Substitutions in a minibinder against a bacterial thioredoxin-like protein

The starting design was an 80-residue helical minibinder, modelled against a bacterial protein containing a thioredoxin-like fold. All structures and effects on binding described here came from structure prediction, so they are presumably reasonable estimates, but none was measured.

Target sequence: MAQRHIEVFTTGCPGCEPAVNLVHEMAGPNCQVVVRDLRSNGDATAKAAEYGITRVPAVVVDGRVAECCTGAHGPTREGLSAAGVGRC

Starting binder sequence: SRRVEELIDEVAEAFMERDYSRAARAARRLLREAGLPDDILILVEMFQRMRRLRRRYRGDRRAYRRAARRAIRRFLRELQ

Co-folded model of the target and the binder:
């Protein structure tokens, strides 16, 4: 069954926490949300390299980097909605 | 130094084997031994470069190993 798949890349620092929380809030229980902490294991680092991620927090929706929602500013509710978060 | 070269070899071999946990641990230690910042986004950039080399030299492990060693040394010099 096709379900919207959302990946949030973080370093696990408090500065990334608001972004993770917003994604969970908007996605609700029906989206697949995976938090990939770059400091926890090398697989997250390899995945970030695959996507070409250069800044965190970063949001990837169904395998596509949400450019509006990546970087030091963090995601906005409007940007996440435009990227499809909440349409699961 | 000898320790730095050993870590370069470990990063290259672990990455080729897709042992990303081992590659990441070796890369972090490599940065520390080289006196460079402990910045996880530096590791992401290193992995991006190595991913390109692994793809470029698909099927030629010796060429990959030579290219990866050169690329990692160059990358470290760029950071210094």
């Amino acid at each position: 069954m096709a379900q919207r798949h959302i990946e949030v890349f973080t370093t696990g620092c408090p500065g990334c926490e608001p972004a993770v929380n917003l994604v969970h809030e908007m996605a609700g229980p029906n989206c697949q949300v995976v938090v990939r902490d770059l400091r926890s294991n090398g697989d997250a680092t390899a995945k970030a390299a695959e996507y070409g991620i250069t800044r965190v927090p970063a949001v990837v929706v169904d395998g596509r980097v949400a450019e509006c929602c990546t970087g030091a500013h963090g995601p906005t509710r409007e940007g996440l909605s435009a990227a499809g978060v909440g349409r699961c | 130094s000898r320790r730095v070269e050993e870590l370069i070899d470990e990063v290259a071999e672990a990455f080729m084997e897709r042992d990303y946990s081992r590659a990441a641990r070796a890369a972090r230690r490599l940065l520390r031994e080289a006196g460079l910042p402990d910045d996880i986004l530096i590791l992401v950039e290193m992995f991006q470069r190595m991913r390109r080399l692994r793809r470029r030299y698909r099927g030629d492990r010796r060429a990959y190993r030579r290219a990866a060693r050169r690329a990692i040394r160059r990358f470290l010099r760029e950071l210094q």

The binder sat against a short target helix, running from G42 to E50, and the loops on either side. Its third helix supplied most of the contacts: V44 lay against target A48 and A49, F47 against target T45 and A46, Q48 against target A49, and R51 against target E50. Near the start of that helix, I40 and L41 reached the target's loop residues L38 and T54, respectively. From the binder's second helix, Y20 covered target G42 and A46.

Each mutant was made from, and compared with, the best design so far, called the current lead. Substitutions always refer to the binder.

1. F47W with Q48E was predicted to impair binding severely. In the starting design, F47 had rested on target T45 and A46, and Q48 on target A49. The mutant had no reliable pose, so its new contacts could not be read. A larger ring may have fitted poorly against the helix, or a negative charge may have been unwelcome beside an alanine, but the two effects could not be separated.

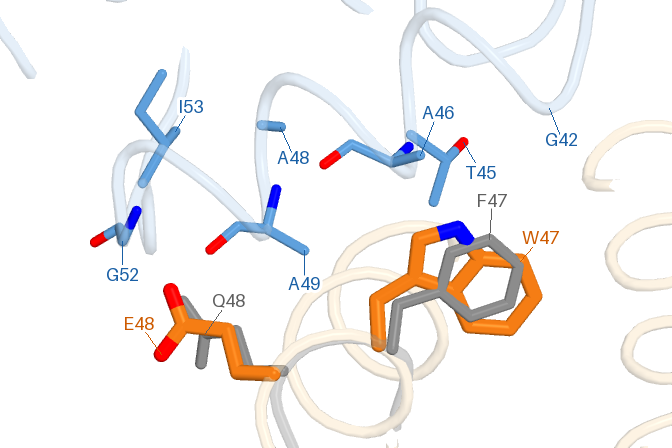
F47W and Q48E laid onto the earlier pose near target T45, A46 and A49, with old side chains in gray, new ones in orange and target residues in blue. Throughout, dashed lines are the polar contacts of just the one model drawn; the text follows the consensus of the predictions, so the two can differ.

2. S21R was computed to be highly unfavorable. The small serine in the binder's second helix had only grazed target N41 and G42, yet with arginine there the model could no longer place the binder with confidence. A position that makes little contact can still have little room, which may have been the problem for this long, charged side chain.

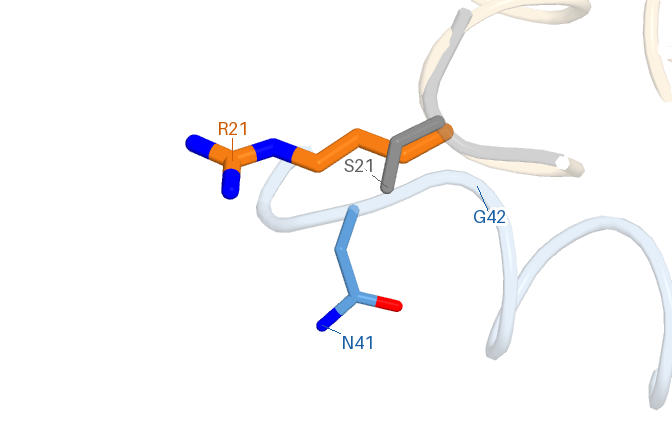
S21R laid onto the earlier pose, beside target N41 and G42.

3. With F47Q and R51S, the modelled interaction got much weaker. No dependable pose emerged. The pair removed both the aromatic ring that had covered target T45 and A46 and the long side chain that had reached target E50. Stripping two contacts from one face of the binder helix plausibly left too little to hold it, though the share of each was unknown.

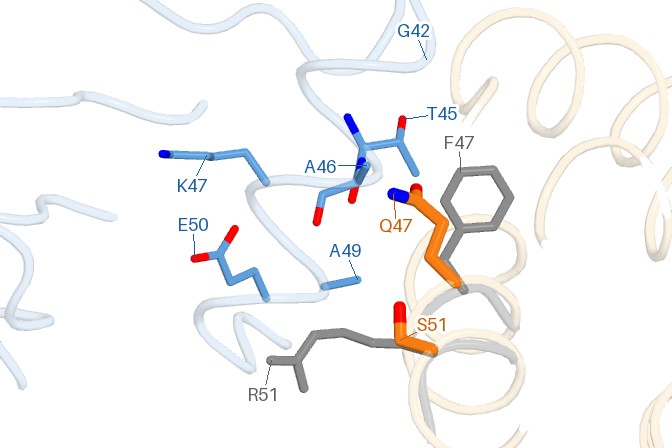
F47Q and R51S laid onto the earlier pose, near target T45, A46, A49 and E50.

4. S21N together with Q48I was expected to enhance affinity. Where serine had hardly met the target, N21 formed a hydrogen bond to the backbone of target G42. I48 kept the contact with target A49 and added target G52, while binder V44 lost its contact with A49. Both substitutions made chemical sense: glycine leaves its backbone accessible to a short amide, and isoleucine offers a nonpolar surface to small residues. Neither was tested alone, so the credit was shared. This mutant became the current lead.

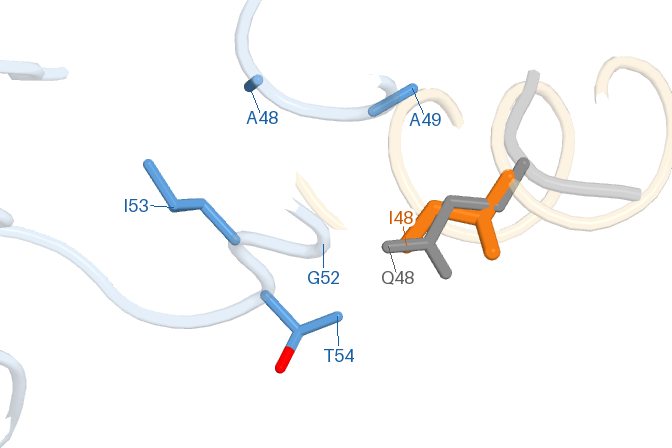
Q48I beside target A48, A49, G52, I53 and T54.

5. The combination of N21R and L36I was expected to hurt binding badly. R21 gave up the hydrogen bond to target G42, lying instead against target N41 and D43 and forming a salt bridge with D43. Binder L43 also gained a contact with target T45, while loop position 36 made no lasting contact with either side chain. L36I could have played a part, but arginine at 21 had now appeared in two poor mutants, suggesting that even a salt bridge did not make it a good fit.

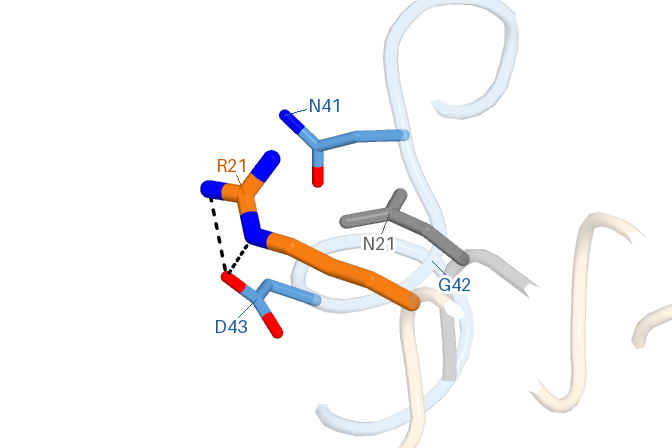
N21R near target N41, G42 and D43.

6. L43W plus F47Q was computed to be strongly unfavorable. Binder L43 had only brushed target T45, while F47 had lain against both that residue and target A46. The model found no convincing placement for the mutant. Adding a large ring one helical turn away evidently did not rescue a design lacking F47, and the tryptophan may have caused trouble of its own.

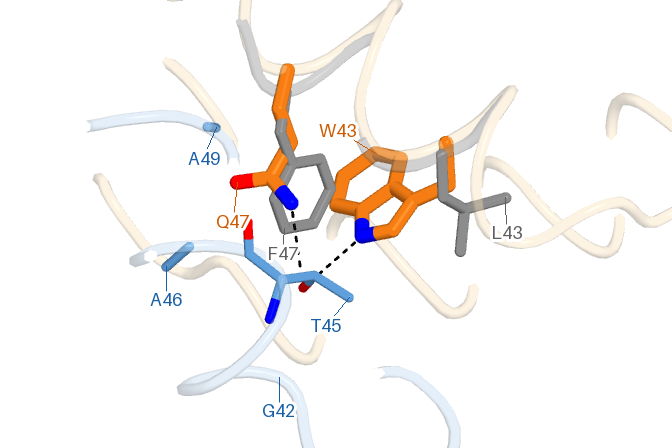
L43W and F47Q near target G42, T45, A46 and A49.

7. On its own, F47V was predicted to reduce affinity sharply. Again the pose became uncertain, and this time the loss could be assigned to position 47. Valine is hydrophobic, but probably too short to cover target T45 and A46 as phenylalanine had. Together with the tryptophan and glutamine mutants, this suggested that the site needed a particular size and shape as well as nonpolar character.

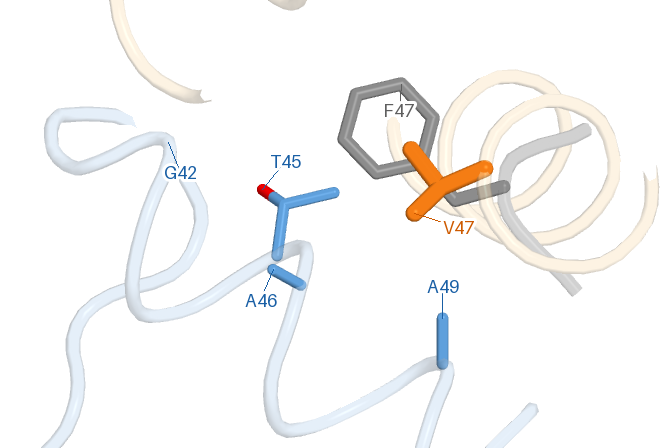
F47V facing target G42, T45, A46 and A49.

8. R28A left predicted binding about the same. The arginine, in the binder's second helix, had made only a glancing contact with target R39, and alanine made no steady contact at all. Two positive side chains have little to offer each other, so there was probably little to lose. The current lead kept R28.

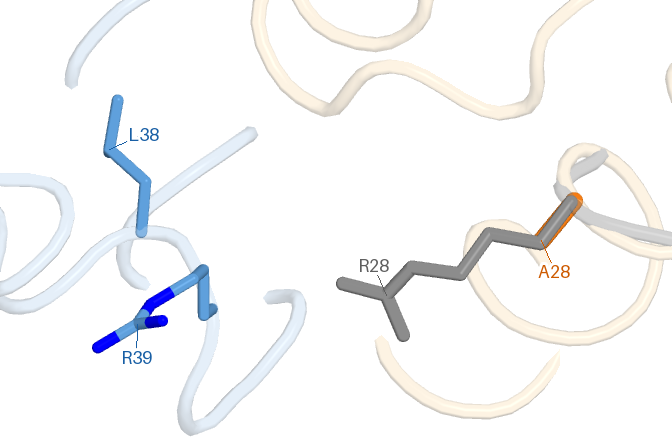
R28A near target L38 and R39.

9. When Y20D was paired with R28D, the modelled interaction became far weaker. The binder no longer had a trustworthy pose. Since R28 had been dispensable, suspicion fell on the loss of the Y20 ring from target G42 and A46, and on the new negative charge near target D43. However, aspartate at 28 was a different test from alanine and might also have disturbed the binder's helix.

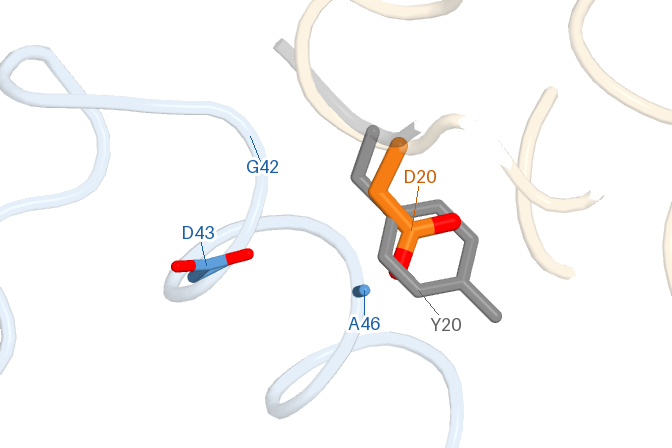
Y20D near target G42, D43 and A46.

10. Y20N alone was predicted to impair binding. Asparagine still touched target G42 and A46, and it added both packing and a hydrogen bond with target D43. The extra interactions did not make up for the tyrosine. A likely reason is that a broad, flat ring covers a glycine and alanine surface more fully than a small amide can.

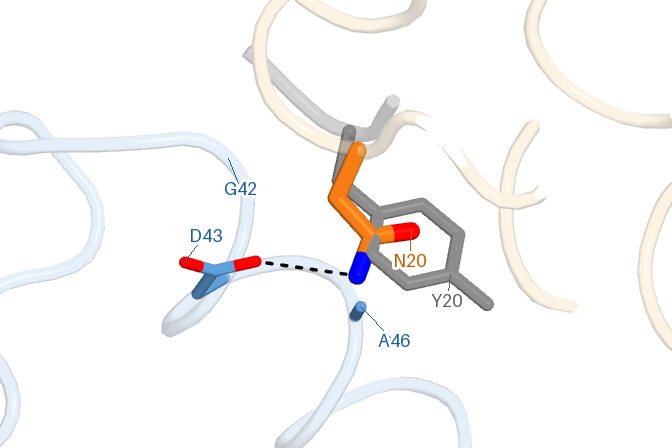
Y20N beside target G42, D43 and A46.

11. For Y20K, the computed effect was very unfavorable. Lysine contacted the same target residues as tyrosine, G42 and A46, so the identity of the partners did not explain the loss. Its narrow, flexible chain presumably made a poorer cover than the ring, and it formed no salt bridge with nearby target D43.

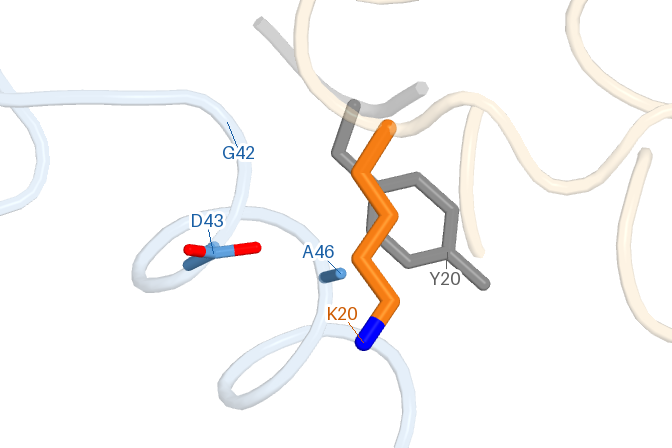
Y20K beside target G42, D43 and A46.

12. L43I was expected to help binding. Both leucine and isoleucine touched target T45 only lightly, and the contacts offered no explanation for the gain. Branching closer to the backbone may have subtly altered how the binder's third helix sat. The substitution joined N21 and I48 in the current lead.

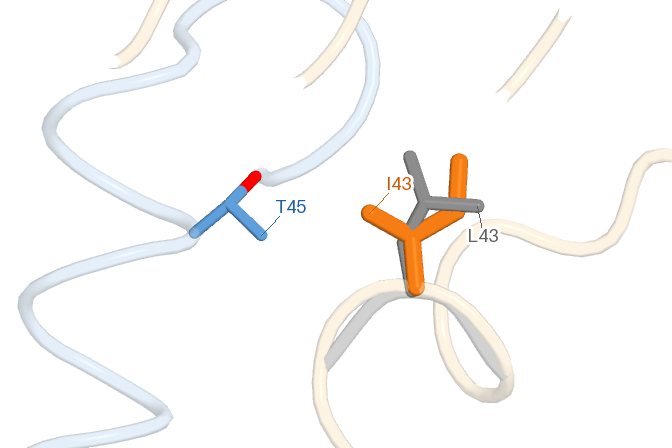
L43I next to target T45.

13. With I40P, the modelled interaction got stronger. In the current lead, I40 had contacted target L38 and R39; proline kept both and added target T11. Binder V44 also gained contacts with target L38 and T45. Proline disrupts the middle of a helix but is often comfortable near its start, where this one sat, and its compact ring may have let the helix settle closer to the target. P40 was carried forward in the current lead.

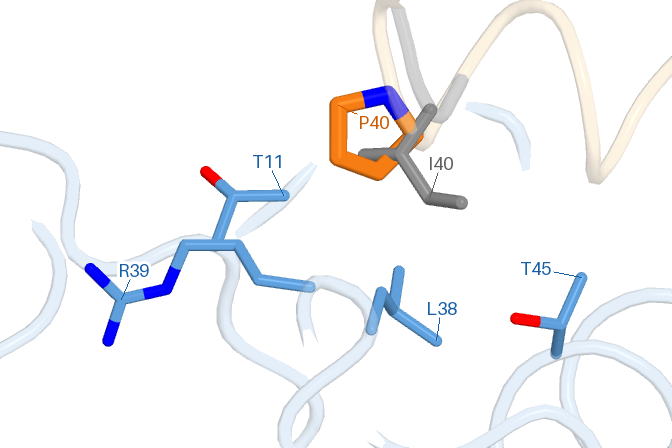
I40P among target T11, L38, R39 and T45.

14. I43V was computed to be roughly neutral. Valine packed against target T45 more definitely than isoleucine had, and binder E45 picked up target T54, but binder V44 lost target L38. These shifts may have offset one another. Either branched side chain appeared acceptable, and the current lead retained I43.

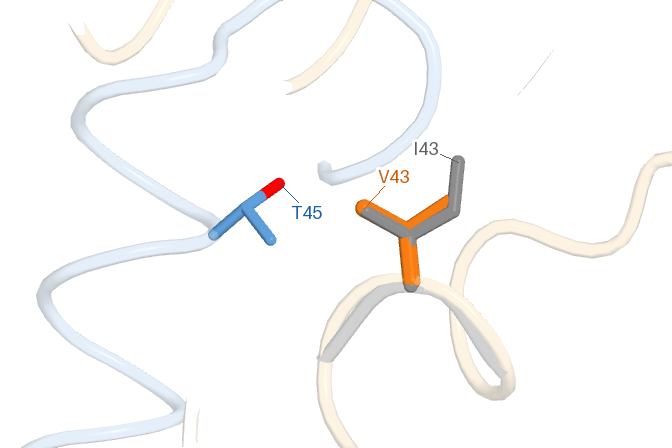
I43V next to target T45.

15. R61P made no appreciable difference to predicted affinity. Position 61 lay in the binder's fourth helix, and neither arginine nor proline had a steady contact with the target. Unlike the proline at 40, this one had no target surface to fit against. It was not carried forward.

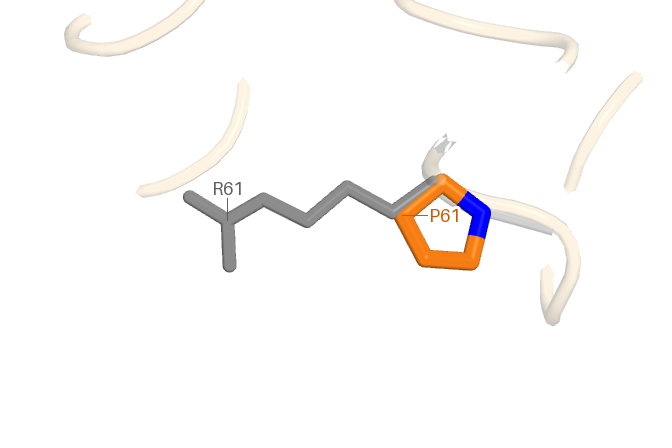
R61P, with no target residue close enough to be drawn.

16. L41S with V44I was expected to reduce affinity. In the current lead, L41 had rested on target V56; serine instead formed a hydrogen bond to the backbone of target T54. V44 had contacted target L38, T45, A48 and A49, and isoleucine exchanged T45 for T54 while keeping the rest. The loss could have come from giving up a hydrophobic contact at 41, from extra bulk at 44, or from both.

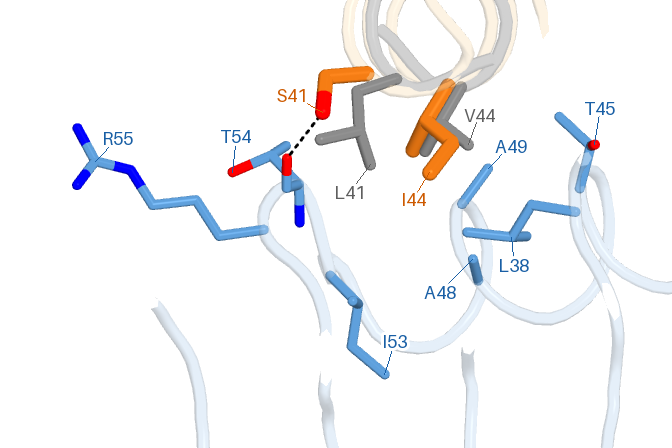
L41S and V44I near target L38, T45, A48, A49, T54 and R55.

17. L41Y and I48M together were computed to be unfavorable. Y41 spread across target T54, R55 and V56 and formed a hydrogen bond to the V56 backbone, while M48 kept isoleucine's partners, target A49 and G52. Elsewhere, binder P40 lost target T11 and binder V44 lost target L38. The larger tyrosine may have made its contacts at its neighbors' expense, although a cost from the more flexible methionine could not be excluded.

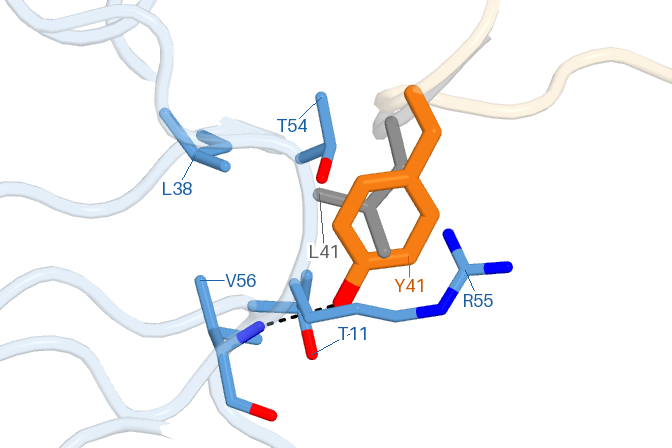
L41Y near target T11, L38, T54, R55 and V56.

18. N21Y combined with L41Y was predicted to impair binding greatly. Y21 lost the hydrogen bond to target G42 and only skimmed target D43, while Y41 contacted target T11 in place of V56. Binder Y20 moved from target G42 to E50, and binder P40 and V44 lost target T11 and L38, respectively. Such widespread changes suggested that the binder had shifted to accommodate one or both new rings.

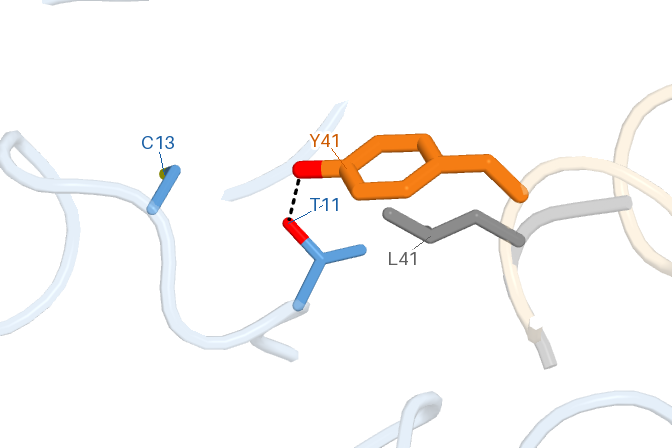
L41Y near target T11 and C13, with the old binder laid onto the new pose.

19. The modelled interaction weakened greatly with L41D and R51N. Aspartate gave up target V56 and scarcely reached target T54. Asparagine only brushed target A49 and E50, where arginine had packed against E50, and binder V44 again lost target L38. Shorter polar side chains at both ends of the contact stretch probably loosened the helix, but neither substitution could be blamed alone.

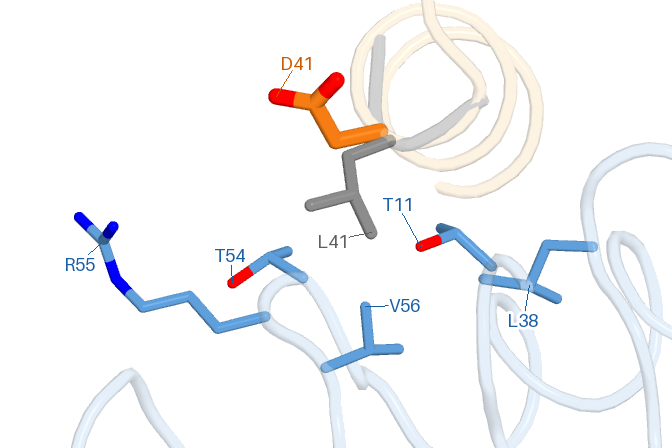
L41D near target T11, L38, T54, R55 and V56.

The best design overall was the lead from mutant 13, carrying S21N, I40P, L43I and Q48I. It was predicted to bind far better than the starting design, and its interface was modelled with confidence.

Final binder sequence: SRRVEELIDEVAEAFMERDYNRAARAARRLLREAGLPDDPLIIVEMFIRMRRLRRRYRGDRRAYRRAARRAIRRFLRELQ

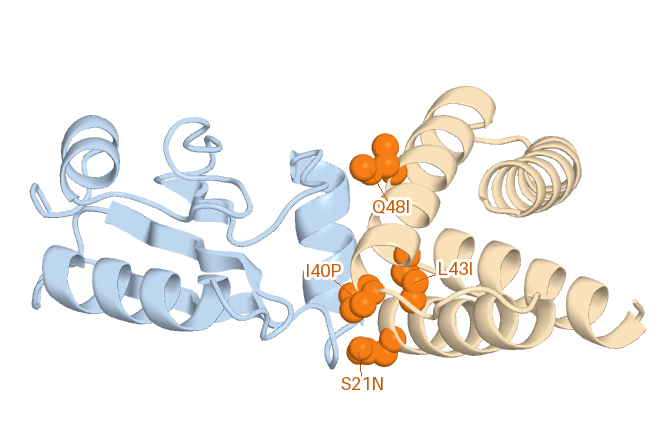
The final complex, with the target in pale blue, the binder in pale orange and the side chains that differ from the start as orange spheres.

For this target, the predictions favored close, largely nonpolar coverage of the small residues on its short helix. The clearest preferences were for binder Y20 over target G42 and A46 and binder F47 over target T45 and A46. Around those rings, the favored binder had compact V44 against target L38, T45, A48 and A49, proline at 40 against target T11, L38 and R39, and isoleucine or valine at 43. Asparagine at 21, bonded to the target G42 backbone, and isoleucine at 48, over target A49 and G52, were favored as a pair. Leucine at 41 on target V56 and the long arginine at 51 on target E50 also appeared worth keeping, although both were replaced only in double mutants.

The predictions argued against replacing either aromatic ring, against bulky side chains at 21 and, less directly, against short polar residues or tyrosine at 41. They also gave no reason to trade a snug fit for an extra hydrogen bond or salt bridge, since several mutants gained one and were still expected to bind more weakly.